User: The target is a phage protein with this sequence: MKKDKIVLFIDGKEETFERDLAKNPLNLTDYTNAGYLTYASANFNKKEEIKPKDVDNIMEANIKFIVAYFQNQFTYDQCKNGLNPAFMNVLLPKLLEKAQGVVGGEEFPKK

The starting nanobody, numbered sequentially, is: QVQLQESGGGLVQAGGSLRLSCAASGSISSILGTGWYRQAPGKQRELLASILSTGVISYADSVKDRFTISRDNAKNTVYLQINSLKPEDTAVYYCNSISWADPDTVKKYWGQGTQVTVSS

The predicted pose of the binder on its target:
Amino acid sequence: MKKDKIVLFIDGKEETFERDLAKNPLNLTDYTNAGYLTYASANFNKKEEIKPKDVDNIMEANIKFIVAYFQNQFTYDQCKNGLNPAFMNVLLPKLLEKAQGVVGGEEFPKK
Amino acid sequence: QVQLQESGGGLVQAGGSLRLSCAASGSISSILGTGWYRQAPGKQRELLASILSTGVISYADSVKDRFTISRDNAKNTVYLQINSLKPEDTAVYYCNSISWADPDTVKKYWGQGTQVTVSS
């Protein structure tokens, strides 16, 4: 689909934000941000000893990716405090696949 | 606090496929991520694929096109689909979790492993 959506609970109500890929296509910044998050995730799993700060850092990387993907329409704190974790688990993998153009999630926009 | 049980290994012909399962029990809500590793005799254990609690997935370059990690949250199970198997994929496959052991401590928990043997 050409539009990606996210719903955040902000100030007592749900707010929907979009990225219209027809108007704001995926670019090399999205690719680089997705690559960094994927790389950071792999390194997190490889660490011999994982400290609470490492958990903070990887969670921060996840949130920063989302904020950047949606073009800073909302803040880091709005995302962290307003995003349903179950929605994150469905949304984030899909966004990463789109941004990276990788096998298994590769799409060829036509027309 | 987290117990992991791998299953799905076995003997398979080259070119075949297997689906490995990593069933988690215990303190499920403490899990931050799950990874699949393998270790062949005389070699170092290598990370193949991982999935964070946020859903972020990563793959080693060597298996990127042939292996797929997925998760079923209702069953607390992480899967590794391993396709187009080659004799060099023969190894013991392990899953692990990265989990809070207490509010200040993160630990890795490992399953006992499942053997995958690929005949030529």
């Amino acid at each position: 689909m050409k539009k990606d959506k996210i719903v955040l609970f902000i100030d007592g109500k749900e707010e929907t934000f979009e990225r219209d890929l027809a108007k704001n296509p995926l670019n090399l910044t999205d690719y680089t941000n997705a690559g960094y998050l994927t790389y950071a995730s792999a390194n997190f799993n490889k660490k011999e000893e994982i400290k609470p700060k490492d958990v903070d850092n990887i969670m921060e990387a996840n949130i920063k990716f989302i904020v950047a993907y949606f073009q800073n329409q909302f803040t880091y704190d709005q995302c962290k405090n307003g995003l349903n974790p179950a929605f994150m688990n469905v949304l984030l993998p899909k966004l990463l696949e789109k941004a990276q153009g990788v096998v298994g999630g590769e799409e060829f926009p036509k027309k | 606090q987290v117990q992991l049980q791998e299953s799905g290994g076995g003997l398979v012909q080259a070119g075949g496929s297997l689906r490995l399962s990593c069933a988690a029990s215990g303190s499920i809500s403490s899990i931050l991520g799950t990874g699949w590793y393998r270790q062949a005799p005389g070699k170092q254990r290598e990370l193949l694929a991982s999935i964070l609690s946020t859903g972020v997935i990563s793959y080693a370059d060597s298996v990127k096109d042939r292996f797929t990690i997925s998760r079923d949250n209702a069953k607390n199970t992480v899967y590794l689909q391993i396709n187009s198997l080659k004799p060099e994929d023969t190894a013991v496959y392990y899953c692990n979790s990265i989990s809070w052991a207490d509010p200040d401590t993160v630990k890795k928990y490992w399953g006992q492993g499942t053997q995958v043997t690929v005949s030529s």

Reply: Every structure and every effect on binding described here is a model's prediction, with no assay behind it.

User: What do L32I and D104E do together?

Reply: Predicted binding is stronger, so this mutant becomes the running best. In CDR1, Leu32 rests on the target's Val55, while Ile32 also reaches Phe44. In CDR3, residue 104 only grazes the target's Pro52, whether it is Asp or Glu. The extra hydrophobic contact might help, but neither mutation can be credited alone.

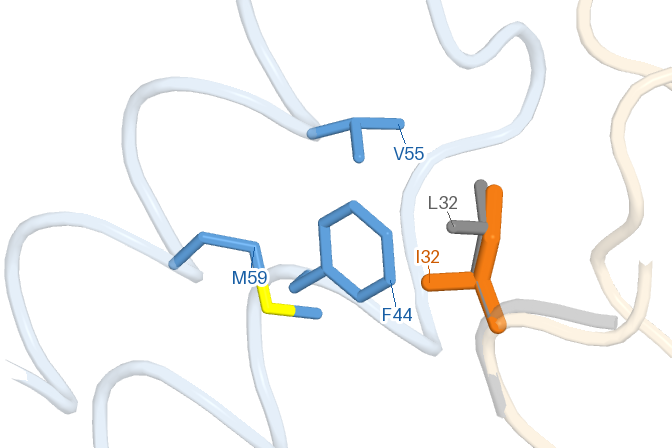
L32I near the target's Phe44, Val55 and Met59, with the old side chain gray, the new one orange and target residues blue. The close-ups each come from a single predicted structure, whose polar contacts are dashed; only those that persist from model to model count as bonds in the text.

User: What about K108R?

Reply: It scores level with the running best, so Lys108 stays. Both lysine and arginine hydrogen-bond from CDR3 to the target's backbone at Asn45 and Lys47. Either long, positive donor seems able to do this job.

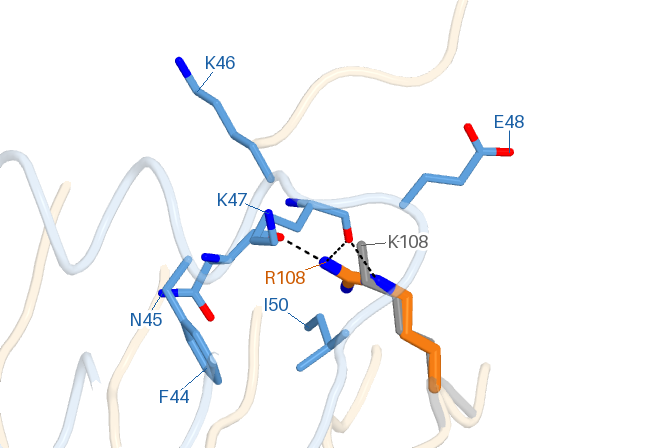
K108R beside the target's Asn45, Lys46 and Lys47.

User: And S58T with I98T?

Reply: Predicted binding is about the same, and neither is kept. In CDR2, Thr58 retains serine's contact with the target's Ala42, adds Ser41 and hydrogen-bonds to Asn45. In CDR3, Thr98 still meets the target's Phe44 and Ile50 but loses isoleucine's contact with Asn45. The binder's Val56 also leaves the target's Leu37. Gains and losses may cancel.

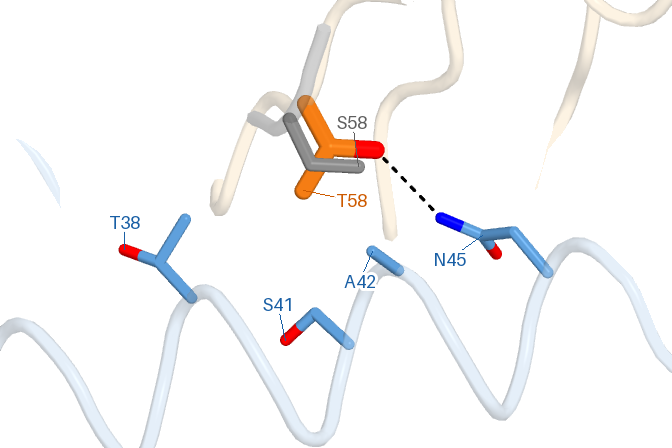
S58T with the target's Ser41, Ala42 and Asn45.

User: How does L52T fare?

Reply: It scores far below the running best. Leu52 in CDR2 packs against the target's Ser41 and Phe44, whereas threonine merely brushes Ser41 and Asn45. The shorter, more polar side chain probably leaves the aromatic ring poorly covered, and a new contact between the binder's Val56 and the target's Ser41 does not compensate.

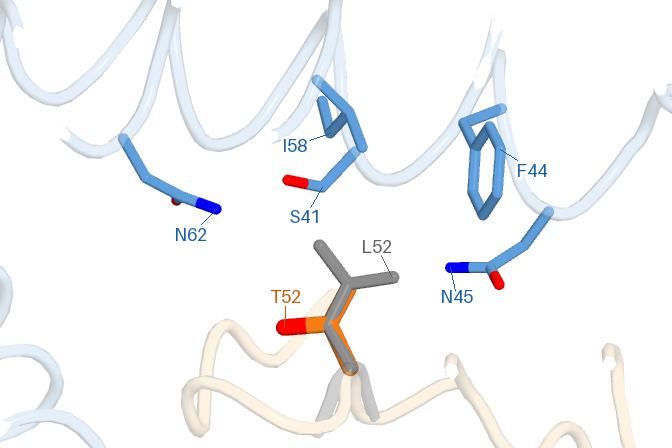
L52T among the target's Ser41, Phe44 and Asn45.

User: What happens with I28T and D102N?

Reply: Predicted binding hardly moves, and the running best stands. Neither position 28 in CDR1 nor 102 in CDR3 touches the target consistently, before or after, which may be why changing their polarity and charge matters so little.

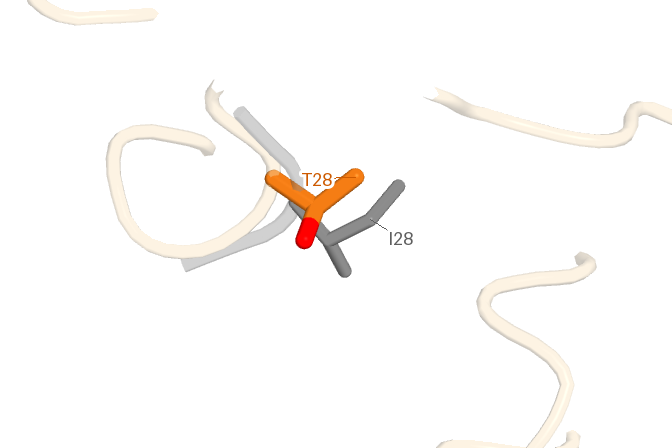
I28T, with no target residue near enough to draw.

User: And S50R with T54I?

Reply: This mutant scores far below the running best, and the model cannot place it reliably on the target. Both positions are in CDR2. Before the change, Ser50 hydrogen-bonds to the target's Asn45, while Thr54 lies against Met59, Asn62 and Met88 and hydrogen-bonds to Asn62. Arginine may be hard to accommodate, and isoleucine has no hydroxyl for that bond to Asn62. Either could be responsible.

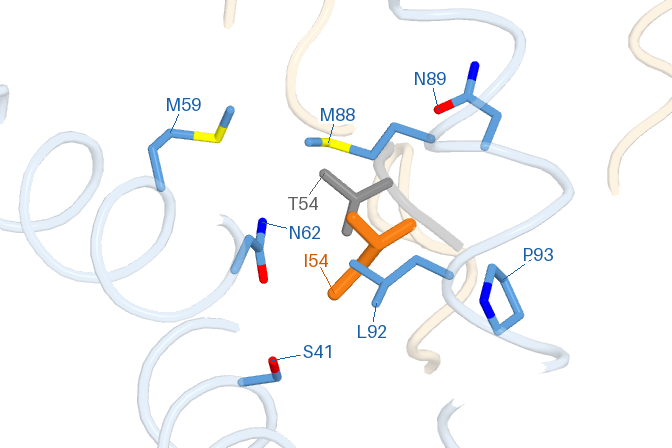
T54I near the target's Met59, Asn62 and Met88.

User: What does L52F do?

Reply: Predicted binding is weaker, so Leu52 remains. Phenylalanine keeps the contact with the target's Phe44 and reaches Ile58, Met59 and Asn62, but gives up Ser41. Touching more of the target does not ensure a better fit. Taken with the threonine result, this suggests the site prefers leucine's size and shape as well as its hydrophobicity.

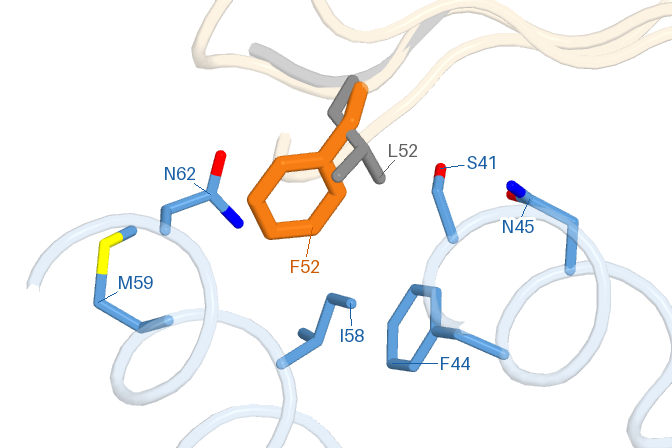
L52F with the target's Phe44, Ile58, Met59 and Asn62.

User: How about V106M?

Reply: It falls far below the running best, with no dependable model of the complex. Val106 in CDR3 sits against the target's Ile50. Methionine is also hydrophobic, but its longer, flexible chain may not fit where the compact valine does.

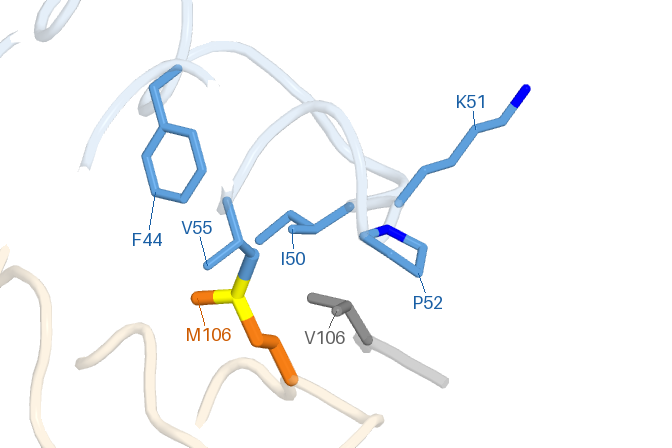
V106M near the target's Ile50, Pro52 and Val55.

User: What comes of S50Q with V56A?

Reply: The mutant scores about even with the running best and is not carried forward. Gln50 keeps serine's hydrogen bond to the target's Asn45 and adds one to the backbone of Ser41. In CDR2, Val56 touches the target's Leu37, Thr38, Leu92 and Leu96, but alanine retains only Leu92.

Elsewhere, the binder's Tyr37 and Asn96 gain hydrogen bonds to the target's Asn45, and its Arg71 gains one to Asn89, while its Ser58 leaves Ala42. New polar contacts may offset the lost packing.

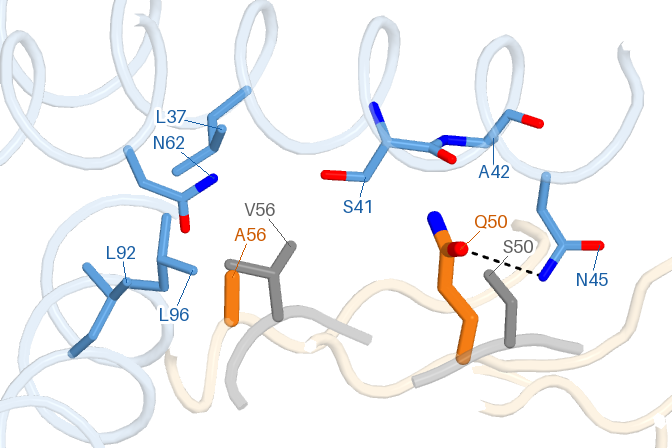
S50Q and V56A with the target's Leu37, Ser41, Asn45, Leu92 and Leu96.

User: And K108E?

Reply: Predicted binding is far weaker, and no trustworthy pose emerges. Lys108 donates hydrogen bonds to the target's backbone at Asn45 and Lys47. Glutamate cannot donate them, and its negative charge would face carbonyl oxygens. Since arginine is tolerated, the position probably needs a positive donor.

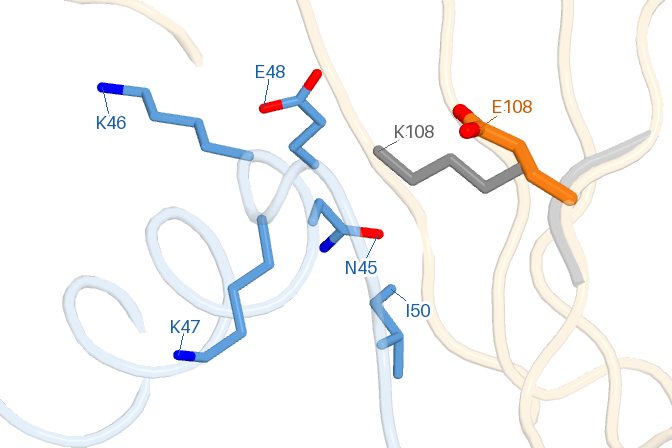
K108E, laid onto the earlier design's pose, near the target's Asn45, Lys47 and Glu48.

User: What about I57L?

Reply: Predicted binding is essentially unchanged, so Ile57 stays. Both side chains at this CDR2 position only skim the target's Thr38, so a change in branching probably has little to affect.

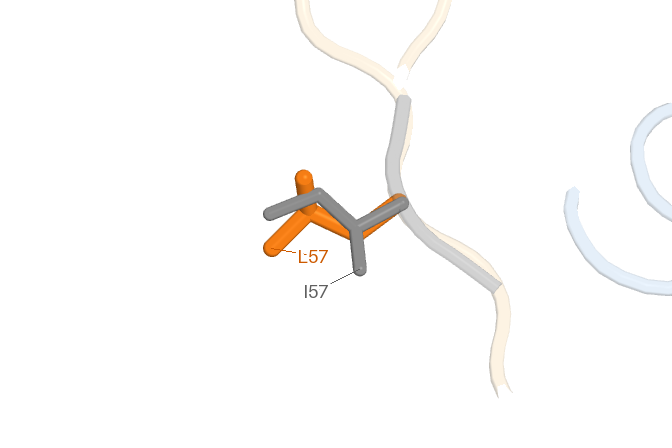
I57L, with no target residue close enough to be shown.

User: How does T34E do?

Reply: It scores above the running best and takes its place. Thr34 in CDR1 has no lasting contact with the target, and Glu34 only just reaches Asn45. Around it, the binder's framework Tyr37 gains a hydrogen bond to that asparagine while its Ser50 loses one. The binder's Leu47 now meets the target's Ala42, and its Ser58 hydrogen-bonds to the backbone of Thr38. The benefit may come from this rearrangement more than from glutamate's own contact.

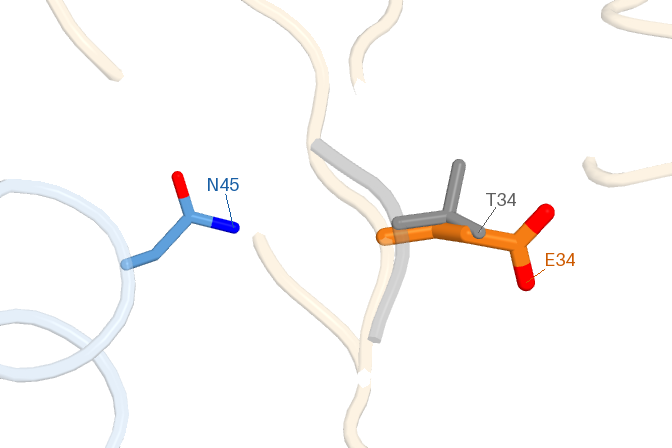
T34E beside the target's Asn45.

User: And S99R?

Reply: Predicted binding is stronger, making this the running best, with Ile32, Glu34, Arg99 and Glu104. Neither serine nor arginine at this CDR3 position holds a contact with the target, though the binder's Val106 now also touches the target's Pro52. An effect on loop shape is possible, but the contacts do not really explain the gain.

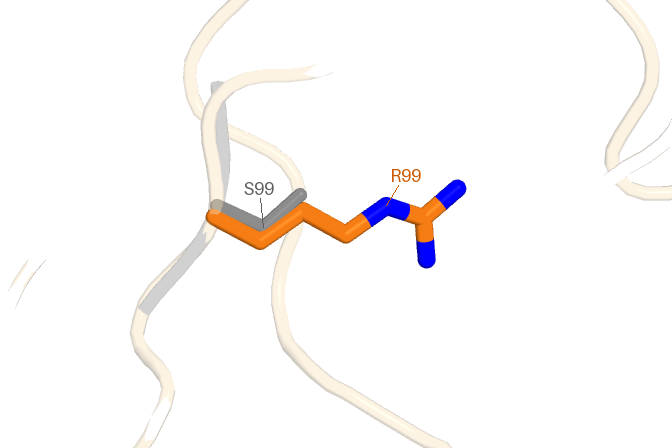
S99R, with no target residue within drawing range.

User: What do L52D and V56S do?

Reply: The pair scores far below the running best, and the model finds no convincing placement. Leu52 normally covers the target's Ser41, Phe44 and Ile58, and Val56 covers Leu37, Leu92 and Leu96. Putting a charge and a hydroxyl against these largely hydrophobic surfaces is probably costly, though the two effects cannot be separated.

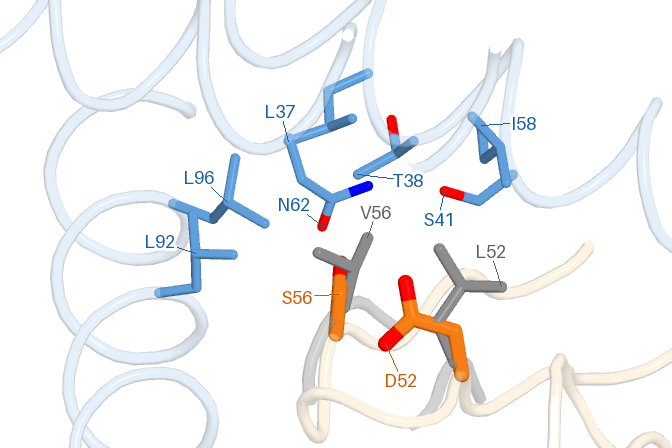
L52D and V56S, laid onto the earlier design's pose, near the target's Leu37, Ser41, Ile58, Leu92 and Leu96.

User: How about I32V with S50I?

Reply: Predicted binding stays about where it is, and neither mutation is adopted. Val32 keeps isoleucine's contacts with the target's Phe44 and Val55. At binder position 50, isoleucine touches the target's Asn45 as serine does and adds Ser41, while the binder's Val56 loses Leu92. Ser50 no longer hydrogen-bonds to Asn45 in the running best, so its hydroxyl may be dispensable.

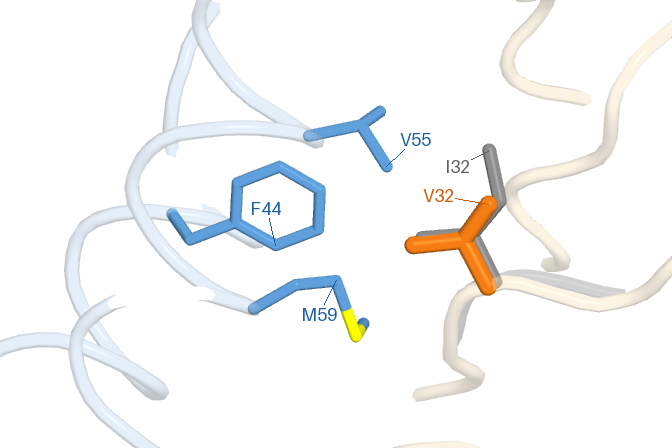
I32V with the target's Phe44, Val55 and Met59.

User: And I32L with T54F?

Reply: Predicted binding is much weaker, so the running best holds. Leu32 meets the target's Phe44 and Val55 just as Ile32 does. Phe54 keeps Met59 and Met88 and reaches Asn89, but loses threonine's packing and hydrogen bond with Asn62.

The binder's Ser58 also separates from the target's Thr38, and its Val106 from Pro52, while its Val56 picks up Ser41 and its Lys108 picks up Ile50. The bulky ring may be shifting the fit, although this mutant alone does not isolate it.

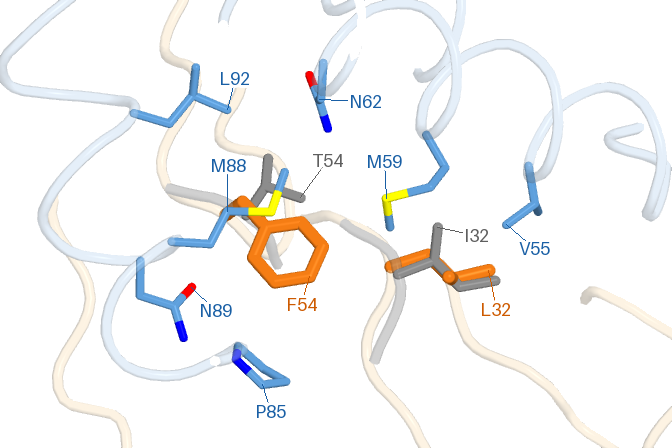
I32L and T54F near the target's Val55, Met59, Asn62, Met88 and Asn89.

User: What happens with S58A and W100F?

Reply: This mutant scores on a par with the running best, which is retained. Ala58 still touches the target's Thr38 but cannot make serine's hydrogen bond to its backbone. In CDR3, Phe100 lies on the target's Pro52 and Val55 as tryptophan does. That bond appears expendable, and a smaller aromatic ring seems sufficient.

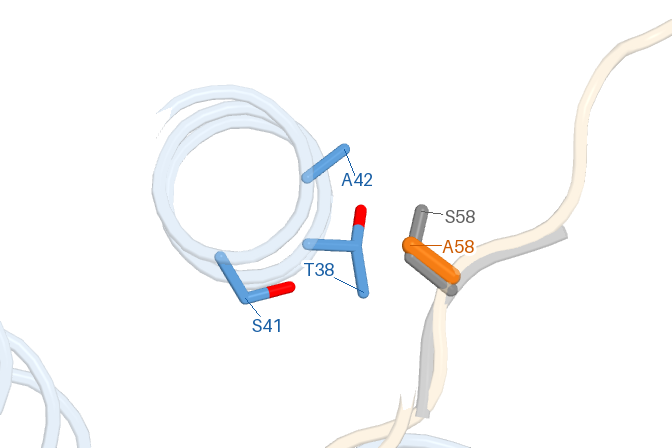
S58A beside the target's Thr38, Ser41 and Ala42.

User: What about S50D with N96L?

Reply: It scores far below the running best, and its position on the target is uncertain. The binder's Ser50 rests against the target's Asn45, and Asn96 in CDR3 hydrogen-bonds to the same residue. Aspartate may bury a charge there, while leucine removes a hydrogen-bonding partner. Either or both could cause the drop.

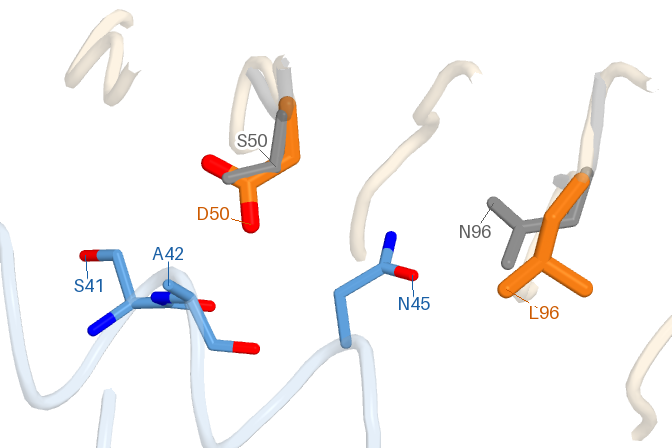
S50D and N96L, laid onto the earlier design's pose, near the target's Ser41, Ala42 and Asn45.

User: And I32L alone?

Reply: Predicted binding is about equal, so Ile32 stays. Both side chains touch the target's Phe44 and Val55, though the binder's Val106 loses Pro52. This points to T54F as the cause of the large drop when the two are combined. It also cautions against crediting the first mutant's gain to L32I alone.

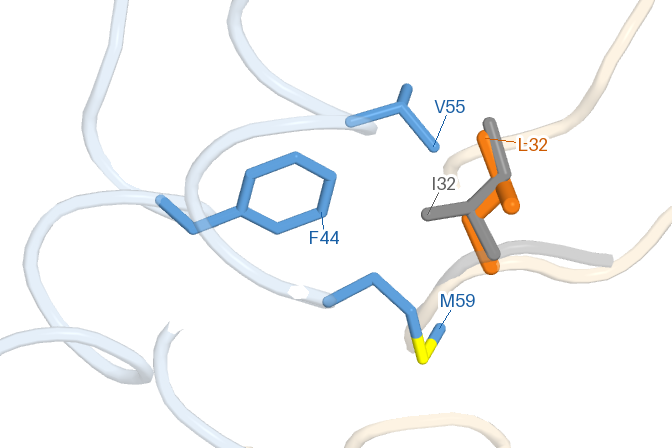
I32L near the target's Phe44, Val55 and Met59.

User: Which design is best overall?

Reply: The one carrying L32I, T34E, S99R and D104E. It scores far above the starting nanobody, and its interface is predicted with confidence.

Its sequence is: QVQLQESGGGLVQAGGSLRLSCAASGSISSIIGEGWYRQAPGKQRELLASILSTGVISYADSVKDRFTISRDNAKNTVYLQINSLKPEDTAVYYCNSIRWADPETVKKYWGQGTQVTVSS

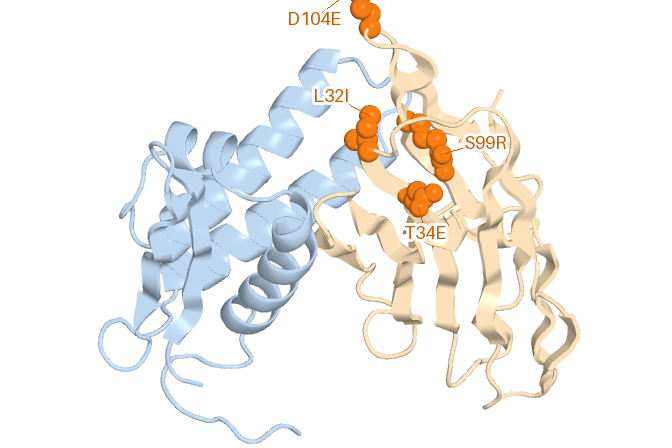
The whole final complex, with the target pale blue, the binder pale orange and the side chains that differ from the start as orange spheres.

User: What does this target want from a binder?

Reply: The predictions favor closely fitted hydrophobic side chains around a polar network centered on the target's Asn45. In CDR2, they favor Leu52 against the target's Phe44 and Ile58, Thr54 hydrogen-bonding to Asn62 between Met59 and Met88, and Val56 against Leu37, Leu92 and Leu96. The target's Phe44, Ile50, Pro52 and Val55 form another patch, covered by the binder's Ile98, a compact Val106, an aromatic at 100 and an aliphatic residue at 32.

The target's Asn45 is met by the binder's Tyr37, Asn96 and the backbone of Glu34, while lysine or arginine at 108 bonds to the target's backbone at Asn45 and Lys47. Glu34 and Arg99 each improve predicted binding, apparently indirectly. Binder position 50 accepts several uncharged residues, at least in paired mutants, and 57 and 58 tolerate modest changes.

The predictions argue against polar or aromatic replacements for the binder's Leu52, a bulky ring at 54, methionine at 106 and a negative charge at 108. A charge at 50, isoleucine at 54, serine at 56 and leucine at 96 are also suspect, though each appears only alongside another mutation.